Shaping a minibinder against an EthD domain protein

The target is an EthD domain-containing protein from Actinomycetes.

Target sequence: MTNAIMVVKTNPVGGREDEFNAWYSGQHVPEILRVPGFVGARRYVALDQPVDDGGDAGFRYVAIYEIEGPVPDALAALGAAGIEPSPAMDERTSVAVYTTFPPKP

Starting binder: QNELEELLQALIAAIIAFIQAMIKMYRKWRKRKAARAENGDDGDLLSLLGDADDDRRMRLAFRLMFYFLMEPIRQYAERFEELKEEEEEEQQ

Predicted starting complex, target first:
Amino acid sequence: MTNAIMVVKTNPVGGREDEFNAWYSGQHVPEILRVPGFVGARRYVALDQPVDDGGDAGFRYVAIYEIEGPVPDALAALGAAGIEPSPAMDERTSVAVYTTFPPKP
Amino acid sequence: QNELEELLQALIAAIIAFIQAMIKMYRKWRKRKAARAENGDDGDLLSLLGDADDDRRMRLAFRLMFYFLMEPIRQYAERFEELKEEEEEEQQ
């Protein structure tokens, strides 16, 4: 049973969007799904071109990963996996983890 | 006291894993840089463009590894505080 999600917001480097998407969908997502605890993934793209205001509206792509089991174990396994991002991914990123609501006691 | 020792050992292991991941990424970066120097002049345009991509990749990889490895450390610290609070409640 999924008990958390990891929400990753990213942008391609200007002029490298096709490279970014091919890498992200073809390689990056499968690599993450091989990490213990990561059991599902889905990518989304902004409906409109986001206006860069320094907040969440400044990201064009979102990947949502489903986590099953203890979150600290899954994140430690992800960090230890040595997965390298593509240079076609812009350095500004947003990563957040959310657990089920209501929160467990 | 074994639970506190196990948490301390987990924290030490997480720090060691972080250092090992950093060294591994640094070695990959050095290998790519050495391979480009062997195939051409360090100062030519194609080599500089490859260096910039590798530098960007390394900076991003480091930041993400730091983020993912620090979160388990935070969670282990919270569990340590929970166990201390439970001990104090049981002793009242």

The site spans a target helix around L75, a loop from G82 to T93, and neighboring strand residues such as V95. The 92-residue minibinder meets it mainly with its second helix, helped by its first. All structures here are computed rather than measured, as are the outcomes, which come from comparing modelled interfaces. Each mutant is judged against the incumbent, the best design so far, and every substitution is in the binder.

1. What does Y67R/Y76N do to the starting design? Predicted affinity falls sharply, and the model cannot place the binder reliably. On the second helix, Y67 lies against target V95 and hydrogen-bonds to its backbone, while Y76 only grazes target D73. Trading a ring for a charge beside valine may be costly, though both substitutions could contribute.

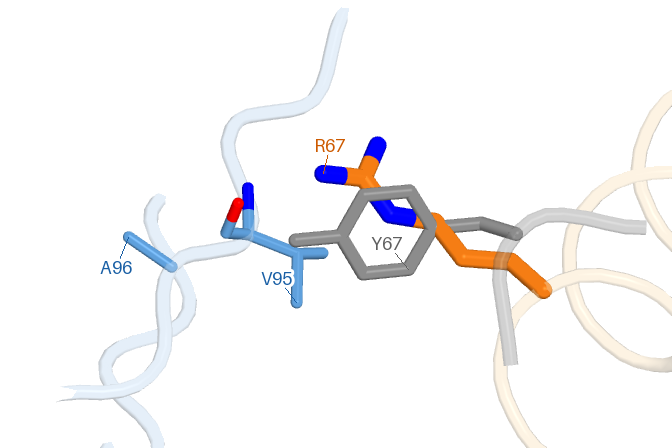
Y67R overlaid on the earlier pose near target V95 and A96, with the old side chain gray, the new one orange and target residues blue. Here and below, any dashes link polar atoms that lie close in one sampled model; the text counts only contacts that most of the models share.

2. How does R56K/R57V fare? It underperforms badly in silico, with no dependable pose. In the incumbent, R56 hydrogen-bonds to the backbone of target P87, and R57 rests on target E84 and P87. Lysine keeps the charge, whereas valine gives up both charge and reach and suits a helix less well.

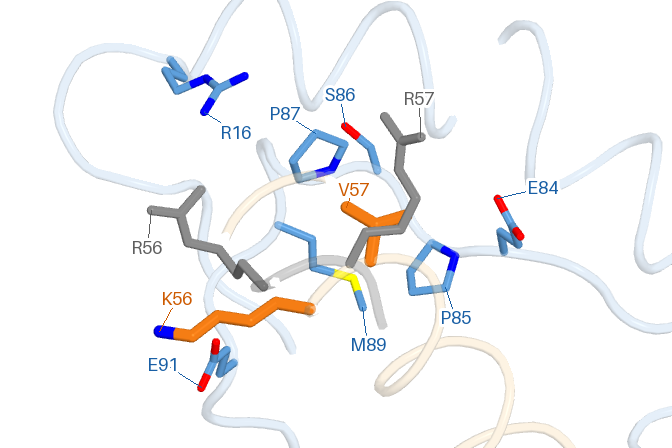
R56K/R57V overlaid on the earlier pose, with target R16, E84, P87 and E91.

3. What about R56M/L60I, along the same loop? The modelled interaction gets much weaker, leaving the binder's placement uncertain. Methionine cannot make R56's side-chain hydrogen bond, and isoleucine, branching closer to the backbone, may fit poorly where L60 meets target P85 and M89.

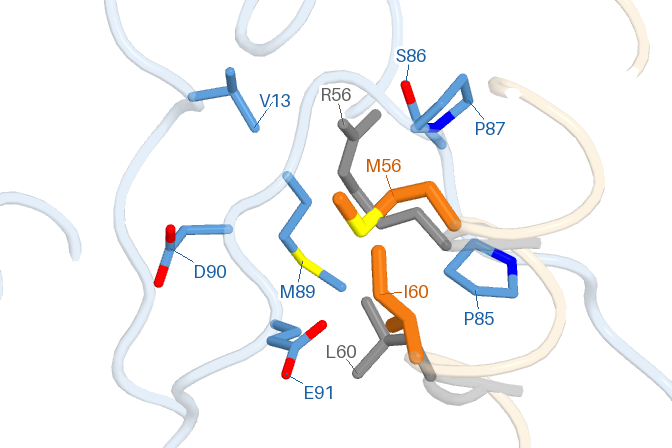
R56M/L60I beside target P85, P87, M89 and E91.

4. What follows from R63D/E71S? The mutant is predicted to bind far more weakly, and no convincing complex emerges. R63 hydrogen-bonds to target T93 and the backbone of E91, so aspartate would put negative charge near an acid. Serine would also shorten the side chain that covers target L75.

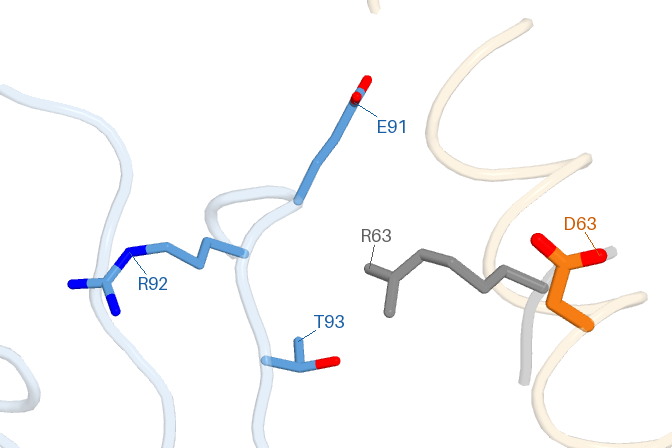
R63D overlaid on the earlier pose beside target E91, R92 and T93.

5. How does the binder respond to D53G/L64A? Predicted affinity drops steeply, and the pose becomes unreliable. Glycine removes D53's salt bridge with target R16 and may loosen the helix. L64 only brushes target P85, M89, T93 and V95, and alanine would reach even less far.

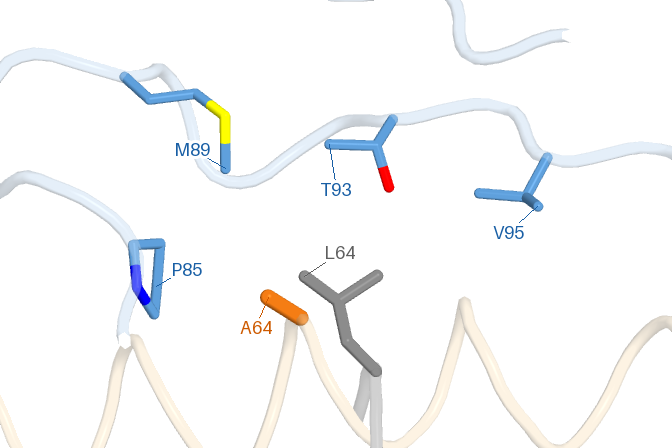
L64A facing target P85, M89, T93 and V95.

6. And D53Q/L60M? This pair underperforms by a wide margin in silico, without a settled pose. Glutamine cannot form the salt bridge to target R16, and methionine is more flexible than the leucine against target P85 and M89. Losing the charge at binder position 53 is a plausible, but unisolated, cause.

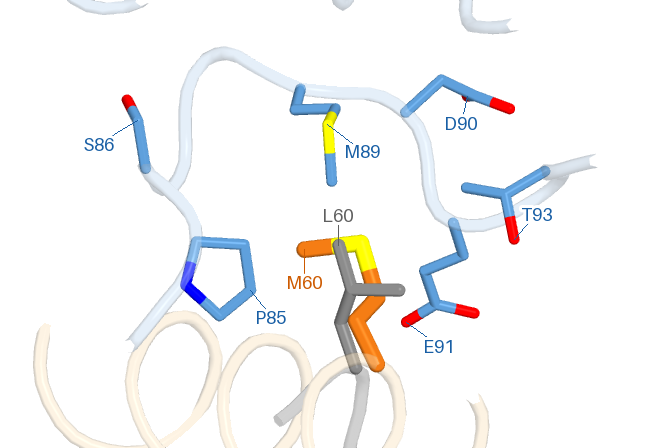
L60M among target P85, M89, E91 and T93.

7. What happens with L64W/P72L? Predicted affinity rises greatly, making this the incumbent. Where leucine scarcely reached, W64 presses against target H28, P85, M89 and T93 and hydrogen-bonds to T93, apparently filling spare room. Binder L72 keeps proline's contacts with target P72, L75 and A76 and probably makes a more regular helix. Binder F18 also settles onto the target helix, although K28 loses its salt bridge to target E84. The credit belongs to the pair.

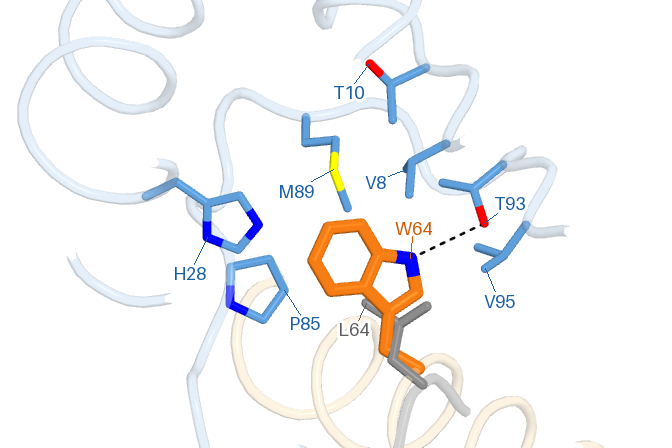
L64W with target H28, P85, M89, T93 and V95.

8. Where does F18N/Y67D lead? The modelled interaction gets weaker. F18, on the first helix, covers target L75, A76 and G79, but asparagine retains only G79. D67 loses tyrosine's packing and backbone hydrogen bond at target V95. Small polar side chains seem to leave these nonpolar surfaces uncovered.

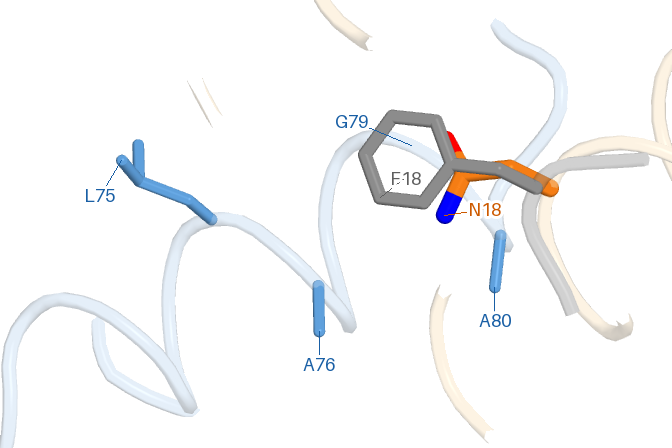
F18N opposite target L75, A76, G79 and A80.

9. What is the effect of K28R/E71I/E82R? It outperforms the incumbent in silico and takes its place. On the first helix, R28 forms a salt bridge with target E84, which lysine was no longer holding. I71 adds target V95 to glutamate's contact with L75, a sensible match of hydrophobic surfaces. Binder position 82 makes no lasting contact before or after.

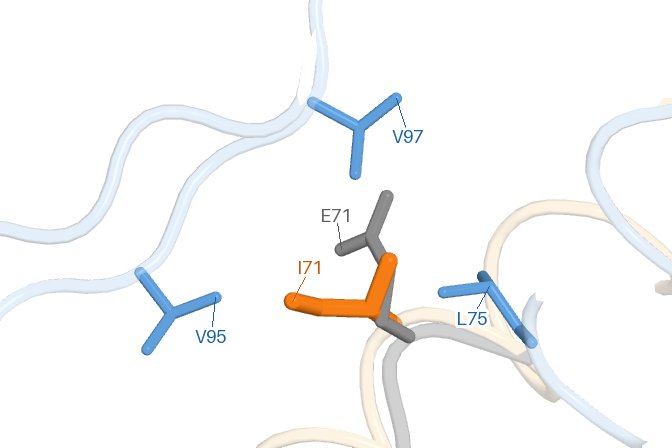
E71I beside target L75, V95 and V97.

10. How does F18N/M25L/Y76F compare? It is predicted to bind much more weakly. N18 gains a hydrogen bond to the backbone of target A76 but gives up the ring's packing on L75 and A76. L25 still touches target G82 and E84, and F76 still touches target P72. Suspicion falls on F18N, now in a second weaker mutant, though binder R56 also loses its salt bridge with target E91.

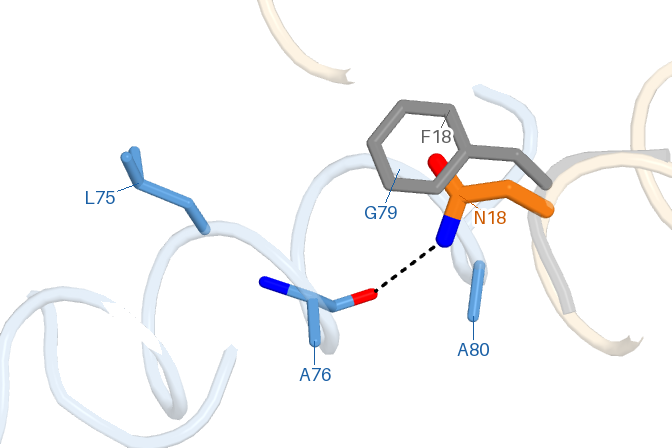
F18N near target L75, A76, G79 and A80.

11. What comes of I71R/Y76Q? Predicted affinity falls a long way. R71 keeps target L75 and trades V95 for V97, bringing a charge onto a hydrophobic patch. Q76 hardly reaches target P72, which tyrosine lay against. Binder R32 gains a salt bridge to target E84, apparently too little to compensate.

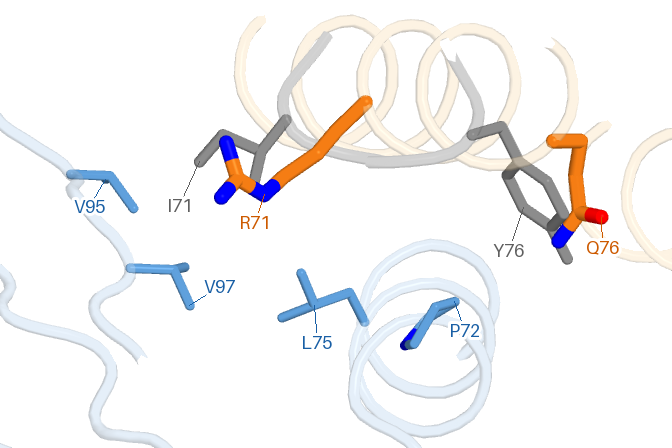
I71R/Y76Q with target P72, L75, V95 and V97.

12. What does R28Y/D53M/W64M bring? The modelled interaction becomes far weaker, with no trustworthy pose. The substitutions remove the salt bridges to target E84 and R16, along with the broad ring against target H28, P85 and M89. Any of these losses could matter.

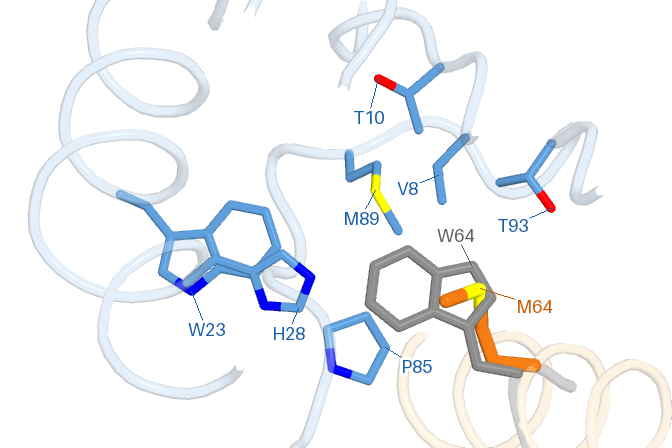
W64M amid target H28, P85, M89 and T93.

13. How does A17P/R57Y/L72N turn out? It underperforms heavily in silico, and the binder finds no clear placement. Proline may disrupt the first helix where A17 skims target A80. Tyrosine forfeits R57's salt bridge with target E84, and asparagine is a polar substitute for the leucine on target P72 and L75.

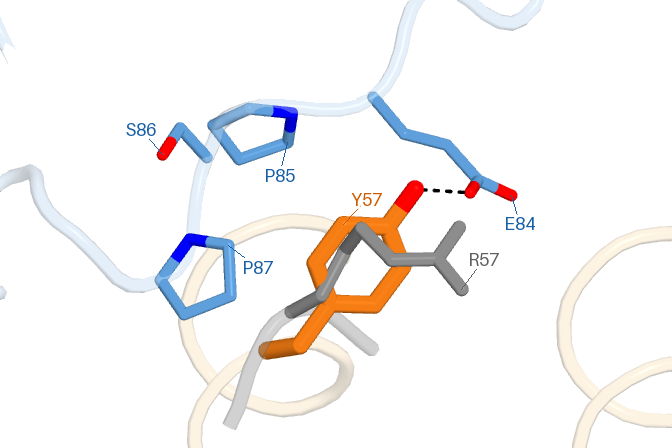
R57Y alongside target E84, P85, S86 and P87.

14. What about R63N/E88A? Predicted affinity is essentially unchanged, and the incumbent stays. In this design R63 only grazes target E91, and N63 makes no persistent contact. Binder position 88 has none with either side chain, so there seems little to lose.

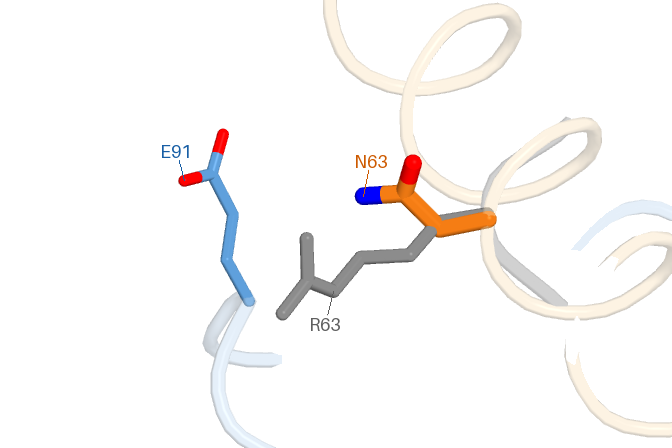
R63N near target E91.

15. What results from R56F/M65Q? The mutant is predicted to bind more weakly. F56 rests against target P87 and E91, but lacks arginine's salt bridge to E91 and its hydrogen bonds to the backbones of P87 and M89. Q65 replaces methionine's packing on target G79 with a backbone hydrogen bond. The loop appears to prefer a hydrogen-bond donor at binder position 56.

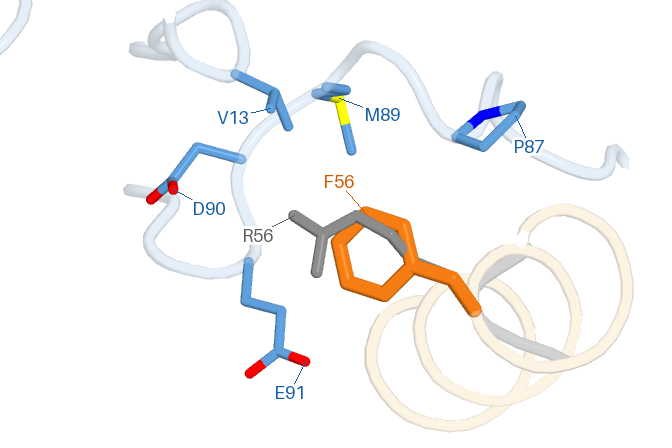
R56F against target P87, M89 and E91.

16. How does R56K/Q75V perform? Predicted affinity rises, and the mutant becomes the incumbent. K56 preserves the backbone hydrogen bonds to target P87 and M89, while packing against E91 in place of the salt bridge. V75 moves glutamine's contact from target V71 to P72, a nonpolar pairing. An unfavorable approach between binder D53 and target E19 also disappears. R56K's poor showing in mutant 2 may therefore reflect its partner substitution or the earlier background.

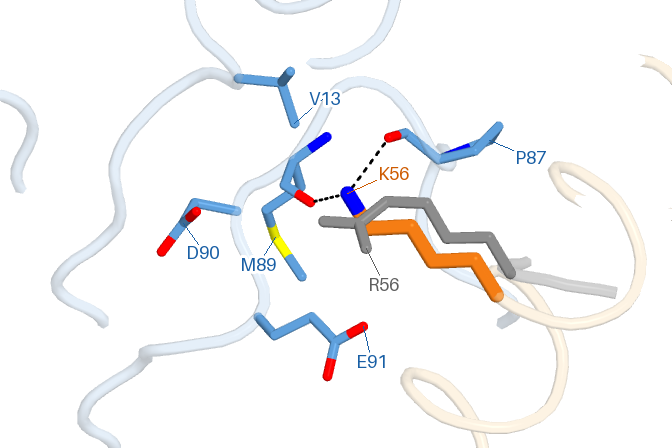
R56K beside target P87, M89 and E91.

17. What does A21S/R57V do? It underperforms in silico. On the first helix, S21 keeps alanine's contact with target A80 and adds hydrogen bonds to the backbones of G79, A80 and G82. V57 still touches target E84 and adds P87, but binder M25 and A61 leave E84, and L60 leaves target M89. Valine's missing charge and the looser packing nearby may outweigh the new bonds.

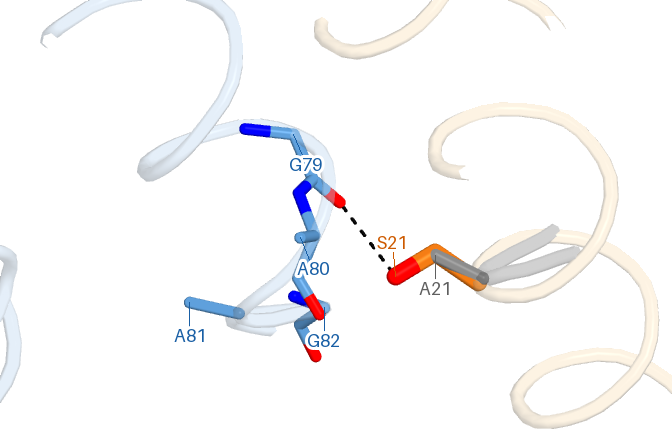
A21S next to target G79, A80, A81 and G82.

The best design overall is mutant 16, which carries L64W/P72L, K28R/E71I/E82R and R56K/Q75V. It is predicted to bind far more tightly than the starting design, with a confidently modelled interface.

Final binder: QNELEELLQALIAAIIAFIQAMIKMYRRWRKRKAARAENGDDGDLLSLLGDADDDKRMRLAFRWMFYFLMILIRVYAERFERLKEEEEEEQQ

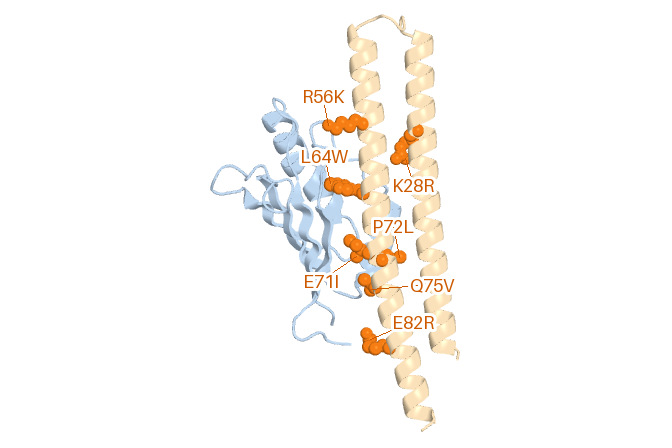
The final complex, with the target pale blue, the binder pale orange and side chains that differ from the start as orange spheres.

Because substitutions always came in groups, what this target wants at each position remains an inference. The predictions favor a large aromatic at binder position 64, against target H28, P85, M89 and T93, with leucine beside it at 60. They also favor hydrophobic cover for the target helix and strand, from binder F18, Y67, F68, I71, L72, V75 and Y76.

Around that core, the predictions favor an acid at binder position 53 for target R16, arginine at 28 and 57 near target E84, and lysine or arginine at 56 to hydrogen-bond to the loop backbone. Binder R59 and R63 pair with target E91, although 63 appears to tolerate asparagine. They argue against shrinking position 64, removing those charges at 28, 53, 56 and 57, putting proline in the helices, or replacing hydrophobic cover with polar side chains, even when a new hydrogen bond comes in exchange.